Engineer: The target is a helix-turn-helix domain-containing protein from Flavobacteriaceae: MSESFSLELKNKLEHLMSSEKLYLRHELRLDDIAELLDISRHHASQVINENFNLNFYDFVNAYRIEEAKAKLCSGFENSSESISDIAYQCGFNNRVSFYKAFKKITHTTPTEFMIRAA

The starting minibinder is: NRLIRFLEREAEIAREEIREIIQHGSFSDYDYDYDYGGDGNDHAFWFAVAKEELNIAQAAIDRLRRQQ

Here is the predicted structure of the unmutated complex.
Amino acid sequence: MSESFSLELKNKLEHLMSSEKLYLRHELRLDDIAELLDISRHHASQVINENFNLNFYDFVNAYRIEEAKAKLCSGFENSSESISDIAYQCGFNNRVSFYKAFKKITHTTPTEFMIRAA
Amino acid sequence: NRLIRFLEREAEIAREEIREIIQHGSFSDYDYDYDYGGDGNDHAFWFAVAKEELNIAQAAIDRLRRQQ
Repeated sequence: MSESFSLELKNKLEHLMSSEKLYLRHELRLDDIAELLDISRHHASQVINENFNLNFYDFVNAYRIEEAKAKLCSGFENSSESISDIAYQCGFNNRVSFYKAFKKITHTTPTEFMIRAA
Repeated sequence: NRLIRFLEREAEIAREEIREIIQHGSFSDYDYDYDYGGDGNDHAFWFAVAKEELNIAQAAIDRLRRQQ
């Protein structure tokens, strides 16, 4: 695909992620992105790889982890929510996958991150 | 006080997960193998993470209580 069309799709995808918070959908699939952009699954993967230098799962998890970081920083001193509650709120299906993504992106555990932000 | 309560809850969760792995050799509500490149039943990974969480939380609790 052309460079200008790829950039157009990048901008549309970024808008959809932020405005509809697609990353919060627990069962978000690459096929869903392809449908929303009206392109093939292969081209959706290509747009993500070329414009963000990430695969689909790492792309989605980057958004999810940024949401989780914000929640850990802003509100837990006044809340009874657990880290598992935050993971679910951010689109993760289980605690283990959240911890893997969080450590991969931040190089720390969610508890350590929370303590440093406090 | 609220931070101490949060950390106590996280420590309790970690202790329970460690206990389950020791007693049963697995984490009972487990499907993460299919998420993002897991190596099947990676109990060693989760056991290490649970121990790390427990140690971090307990150390922070102890420090915060001494500062009172």

Analyst: All the structures and binding effects here come from computational prediction, not laboratory measurement.

Engineer: The first design is F27Y/E53Y. Binder loop residue F27 has no steady contact, while E53, in helix 2, lies against the target's Y99 and hydrogen-bonds to its T109 and T111. Does this improve binding?

Analyst: No, the prediction is a regression, so the starting sequence remains the working design. The binder cannot be placed reliably. A bulky tyrosine may fit poorly where glutamate bonds to two threonines, though either substitution could be responsible.

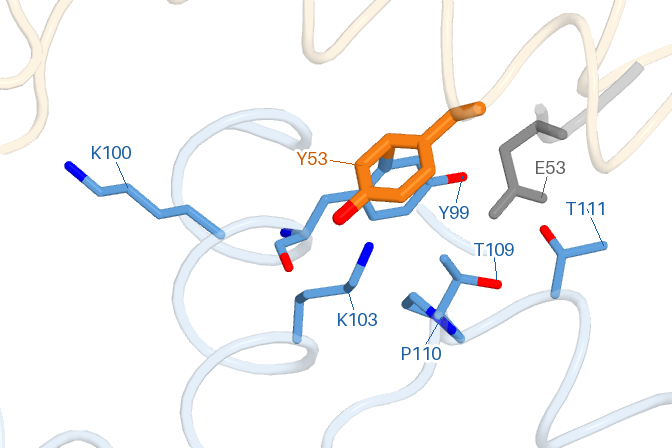
E53Y, with the old side chain gray, the new one orange, and target residues including Y99, T109 and T111 blue. These views use one predicted model apiece and draw its polar contacts as dashes; the description keeps to bonds found in a majority of the models.

Engineer: V49I enlarges a helix 2 residue resting on target Y99. Is binding diminished?

Analyst: No, it is predicted to be undiminished, but no better, so valine stays. Isoleucine meets the same ring, and its extra carbon finds no new partner.

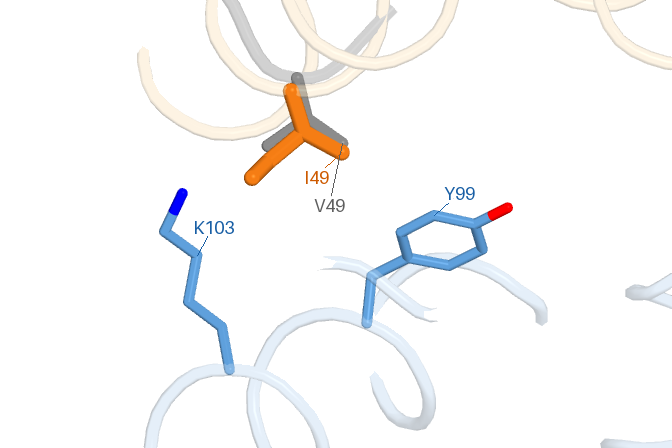
V49I beside target Y99 and K103.

Engineer: In R9H/F45K, helix 1's R9 grazes target S80 and S82, and helix 2's F45 leans on target K100. Would this binder hold on more firmly?

Analyst: No, about as firmly in the prediction, and neither is kept. H9 brushes target S82 and K45 brushes target V96, while binder E52 and E53 stop packing against target T109. The ring at 45 seems dispensable here.

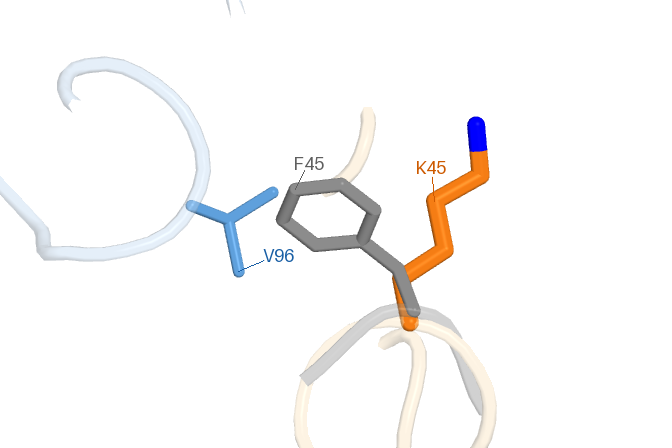
F45K near target V96, with the old binder laid onto the new pose.

Engineer: D29Q removes a charge from a loop residue with no lasting target contact. Does the binder bind better?

Analyst: No, modelled binding is about the same, so aspartate stays. Glutamine finds no partner either, which probably explains the indifference.

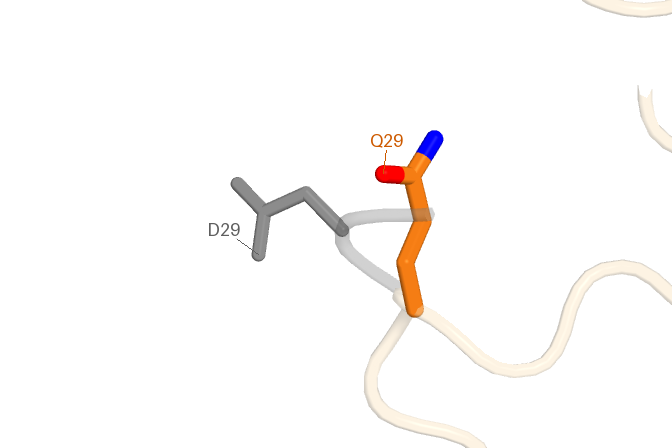
D29Q, with no target residue close enough to draw.

Engineer: A57I/R63N changes two helix 2 residues that only skim target T111 and I115, respectively. What is the consequence for binding?

Analyst: Predicted binding is unaltered, and the pair is dropped. I57 settles against target T111, but N63 has no steady contact, and binder E52 and E53 lose their packing with target T109. Gains and losses may cancel.

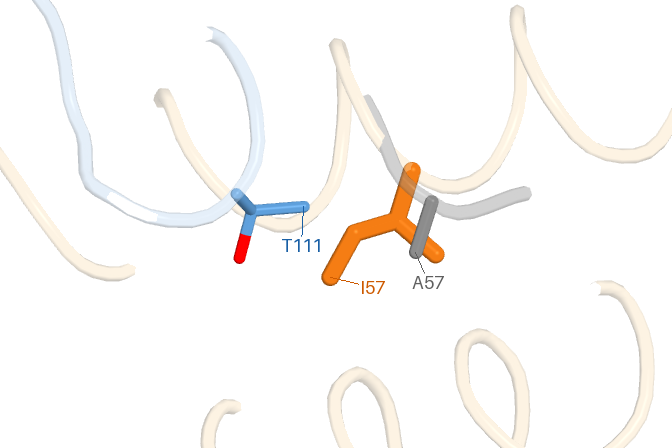
A57I beside target T111.

Engineer: Binder E52, in helix 2, forms a salt bridge with target K103, touches its T109 and sits near its similarly charged E112. Is binding impaired by E52H?

Analyst: No, it is predicted to be preserved, without a gain, so glutamate stays. Histidine touches and hydrogen-bonds to target E112. Giving up a salt bridge to replace a repulsion with a hydrogen bond looks like an even trade.

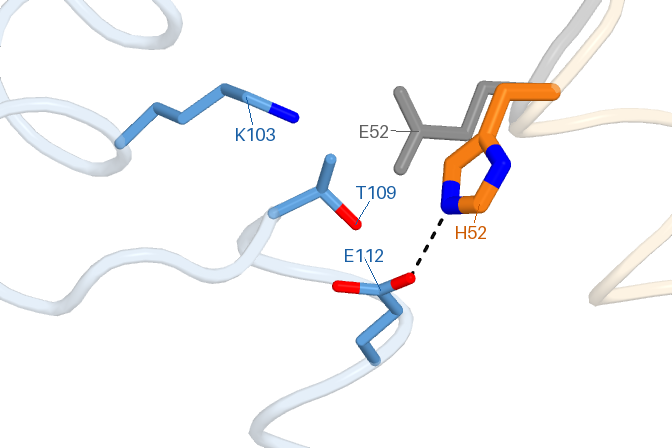
E52H among target K103, T109 and E112.

Engineer: A14Y replaces a helix 1 alanine that has no regular contact with the target. Is that an improvement?

Analyst: Yes, a predicted improvement, and it becomes the working design. Y14 hydrogen-bonds to target Y99, so the long side chain probably spans a gap that alanine cannot. Elsewhere, binder R2 bonds to the backbone of target E77, and binder D42 and F45 gain contact with target V96 and K103, respectively.

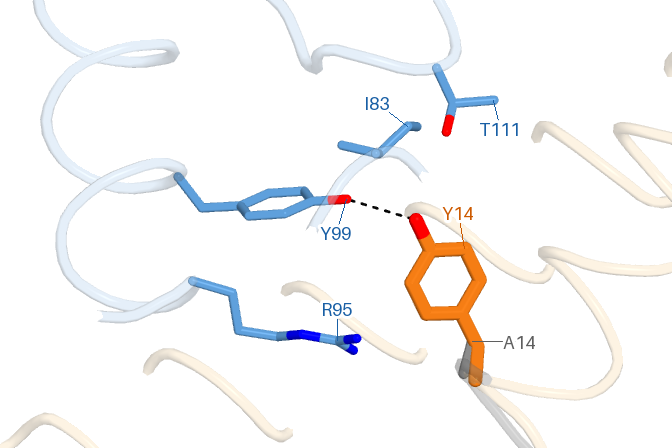
A14Y with target I83, R95, Y99 and T111.

Engineer: G38F puts a ring on a loop glycine that has no steady target partner. Does binding diminish?

Analyst: No, it is computed to stay level, and glycine is retained. F38 lies against target V96, but this added hydrophobic contact brings no evident benefit.

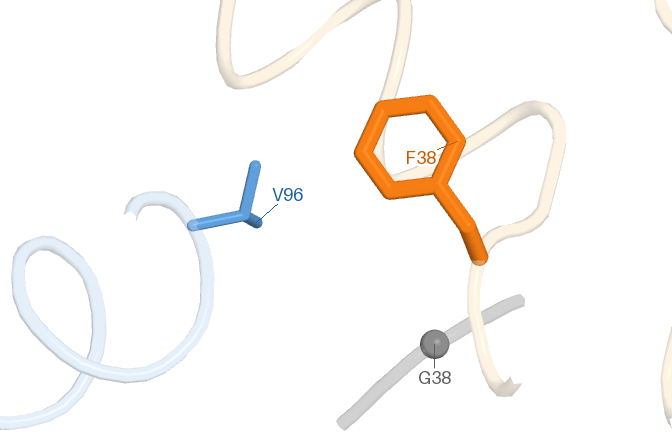
G38F near target V96, with the old binder laid onto the new pose.

Engineer: In E10N/F45R/E53L, helix 1's E10 touches target I83 and bonds to its backbone. Binder F45 contacts target V96, Y99, K100 and K103, and binder E53 bonds to target Y99, T109 and T111. Would the binder grip more firmly?

Analyst: No, far less firmly by prediction, so the working design stands. No dependable bound arrangement emerges. Removing two hydrogen-bonding carboxylates and a well-packed ring plausibly costs too much, but their shares cannot be separated.

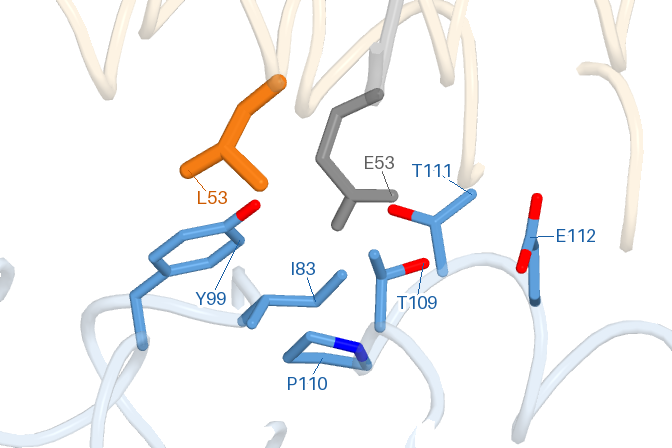
E53L with target residues including Y99, T109 and T111.

Engineer: Binder R9 now just grazes target S80. Is binding better with R9Y?

Analyst: No, it is predicted to be worse, and arginine stays. Y9 rests on target S82, and binder R2 gains a bond to the backbone of target F76. However, binder D35 loses its bond to target S97, and binder I56 its packing with target T111. The ring may shift the binder at the expense of distant contacts.

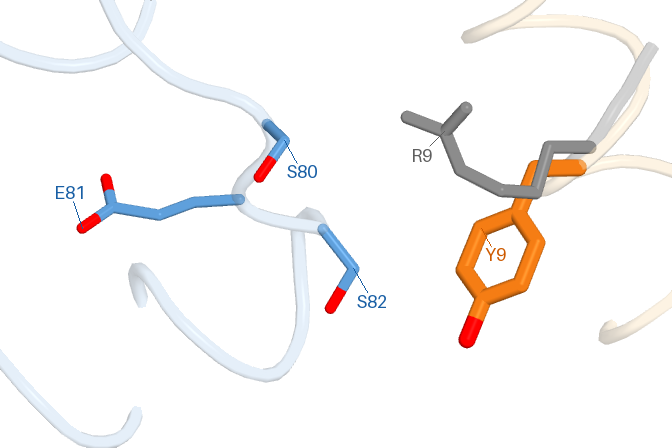
R9Y beside target S80, E81 and S82.

Engineer: Consider L7I/I13M/I56R. In helix 1, L7 meets target I115 and I13 skims target S82 and R95. In helix 2, I56 sits against target T111 and E112. How would you summarise the effect?

Analyst: Greatly reduced predicted binding, so none is carried forward. The binder's placement is too uncertain to read contacts from. Reshaping position 7 or putting a long, charged side chain at 56 could disrupt packing along the target helix, but no single substitution can be blamed.

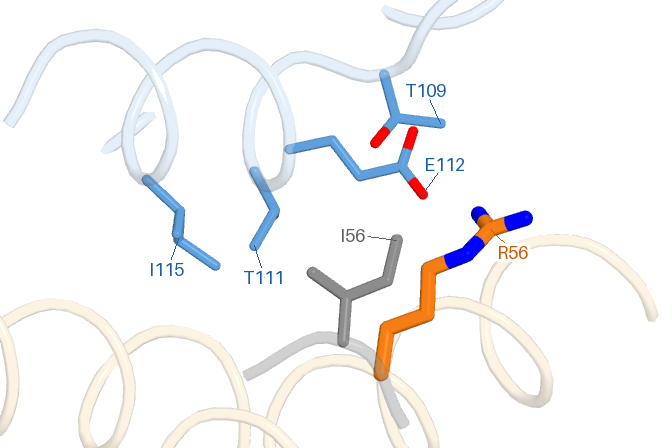
I56R with target T109, T111, E112 and I115.

Engineer: In helix 1, R2 touches target F76 and holds target E77 through a salt bridge and a backbone hydrogen bond. In helix 2, W46 covers target R95, V96 and Y99. Does R2K/W46M impair binding?

Analyst: Not at all; predicted binding is enhanced, and both join the working design. K2 keeps only target F76, while M46 meets the same three residues as tryptophan. Some contacts disappear elsewhere, including binder E53's bond to target Y99, so the contacts don't explain the gain. Flexible methionine may fit more comfortably, but its effect is not isolated.

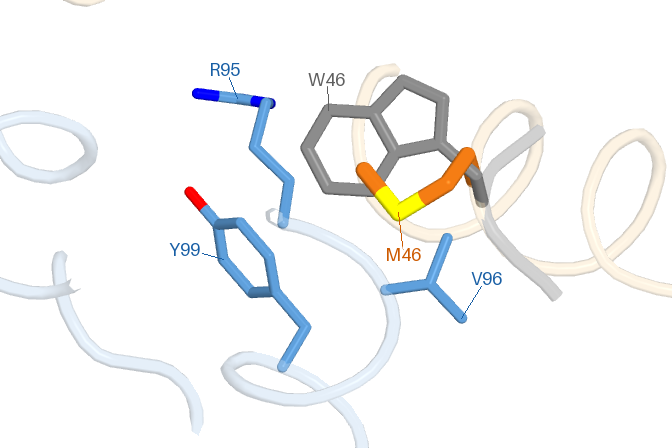
W46M against target R95, V96 and Y99.

Engineer: L3M/Y32F alters helix 1's L3, which touches target F76, and the loop's Y32, which brushes target N93 and N94. Does it represent an improvement?

Analyst: No, modelled binding is neither better nor worse, and the working design is unchanged. M3 contacts target M114 instead, and F32 has no steady partner. One hydrophobic contact seems simply to replace another.

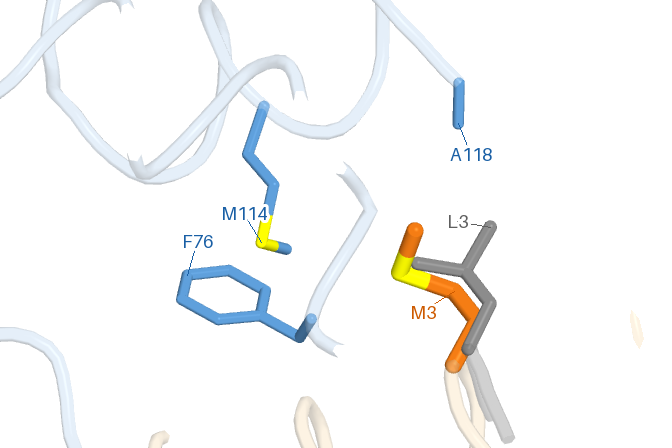
L3M with target F76, M114 and A118.

Engineer: Helix 1's E17 forms a salt bridge with target R95, and the loop's D31 makes no consistent contact. Is binding diminished in E17T/D31P?

Analyst: No, it is predicted to be enhanced, making this the working design. T17 hydrogen-bonds to target R95, and P31 lies against target Y88. Binder S28 and D29 also gain hydrogen bonds with target R95, although binder Y36 leaves target Y57. Proline may steady the loop while the shorter threonine makes room for it, but the gain belongs to the pair.

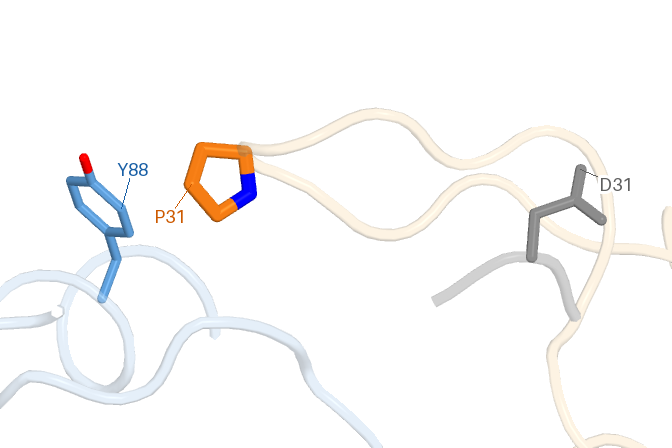
D31P beside target Y88, with the old binder laid onto the new pose.

Engineer: Binder V49 still rests on target Y99. Would V49I give a firmer hold in this setting?

Analyst: No, the expected hold is about as firm as before, so valine remains. Isoleucine now reaches target K103 as well as Y99, yet the smaller side chain appears sufficient.

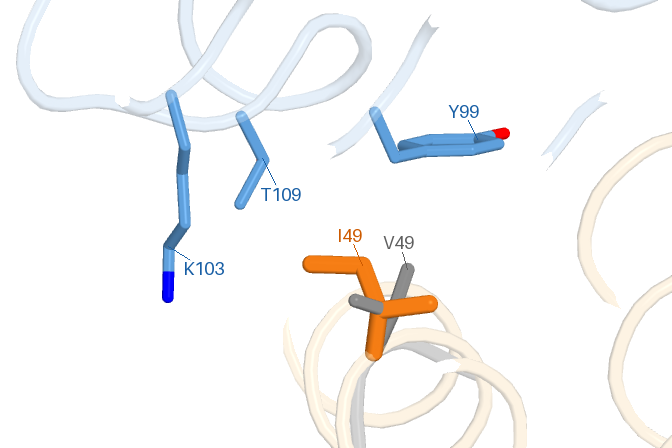
V49I with target Y99, K103 and T109.

Engineer: In S28P/E53L, the loop's S28 bonds through its backbone to target R95. Binder E53 touches target Y99 and bonds to target T109 and T111, including the latter's backbone. Does the binder bind better?

Analyst: No, it is predicted to bind far worse, and the pair is discarded. P28 keeps the backbone bond. L53 still touches target Y99 and T109 but makes no hydrogen bonds, and binder Y14 loses its bond to target Y99. Losing glutamate's polar network is the likeliest cause, though proline could contribute.

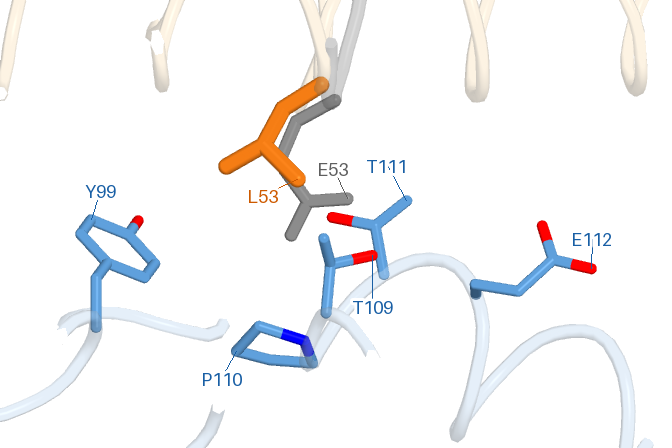
E53L with target Y99, T109, P110, T111 and E112.

Engineer: For L3M/Y32F/Y36W, binder L3 touches target F76. In the loop, Y32 now lies against target Y88 and N93, and Y36 has no steady partner. What happens to binding?

Analyst: It is enhanced in the prediction, and all three enter the working design. M3 spans target F76 and M114, F32 nestles among target A87, Y88 and F92 through R95, and W36 meets target E27 and N93. Binder Y14 loses a bond to target T111. L3M/Y32F makes no difference before E17T/D31P, so the loop may now be positioned to bury a ring without a hydroxyl, or the tryptophan may help.

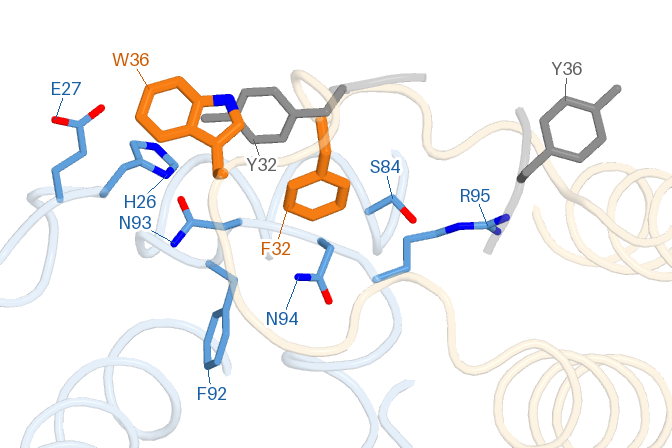
Y32F and Y36W with target residues including E27, F92, N93 and R95.

Engineer: W36Y restores tyrosine where the loop's tryptophan touches target E27 and N93. Is binding impaired?

Analyst: No, predicted binding is preserved, and with no gain, tryptophan stays. Y36 touches both residues and adds a hydrogen bond to target E27. Either ring serves, suggesting that the preceding gain owes more to L3M/Y32F.

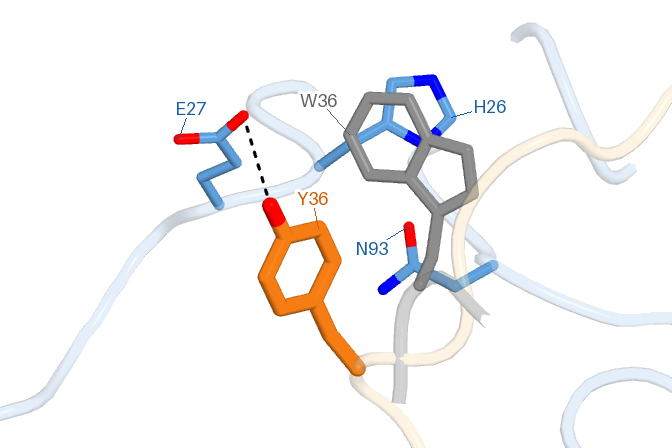
W36Y beside target H26, E27 and N93.

Engineer: Which design is best overall?

Analyst: The one carrying R2K/L3M/A14Y/E17T/D31P/Y32F/Y36W/W46M. It is predicted to bind far better than the start, with a confidently modelled interface. Its sequence is: NKMIRFLEREAEIYRETIREIIQHGSFSDYPFDYDWGGDGNDHAFMFAVAKEELNIAQAAIDRLRRQQ

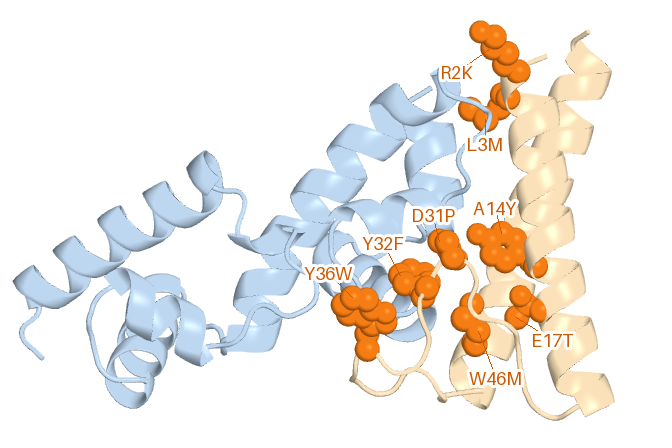
The final complex, with the target pale blue, the binder pale orange and side chains that differ from the start as orange spheres.

Engineer: What does this target want from a binder?

Analyst: The predictions favor glutamate at binder position 53, bonding to target T109 and T111, and tyrosine at 14, reaching target Y99. Binder F45, M46 and V49 surround that same target ring with nonpolar side chains. Binder M3, F6, L7 and A60 cover the hydrophobic surface of target F76, I83, M114 and I115, while binder E10 bonds to the backbone of target I83.

They also favor a loop that lies against the target, with proline at 31 and phenylalanine at 32 around target Y88, and tryptophan or tyrosine at 36. Target R95 takes hydrogen bonds from binder T17, S28 and D29. Several of these preferences come from grouped substitutions and may depend on one another.

The predictions argue against tyrosine at 9, against L7I/I13M/I56R and, most consistently, against leucine or tyrosine at 53, although those always come with other changes. Extra hydrophobic bulk at 38 or 49 brings no predicted gain, even when it adds a contact.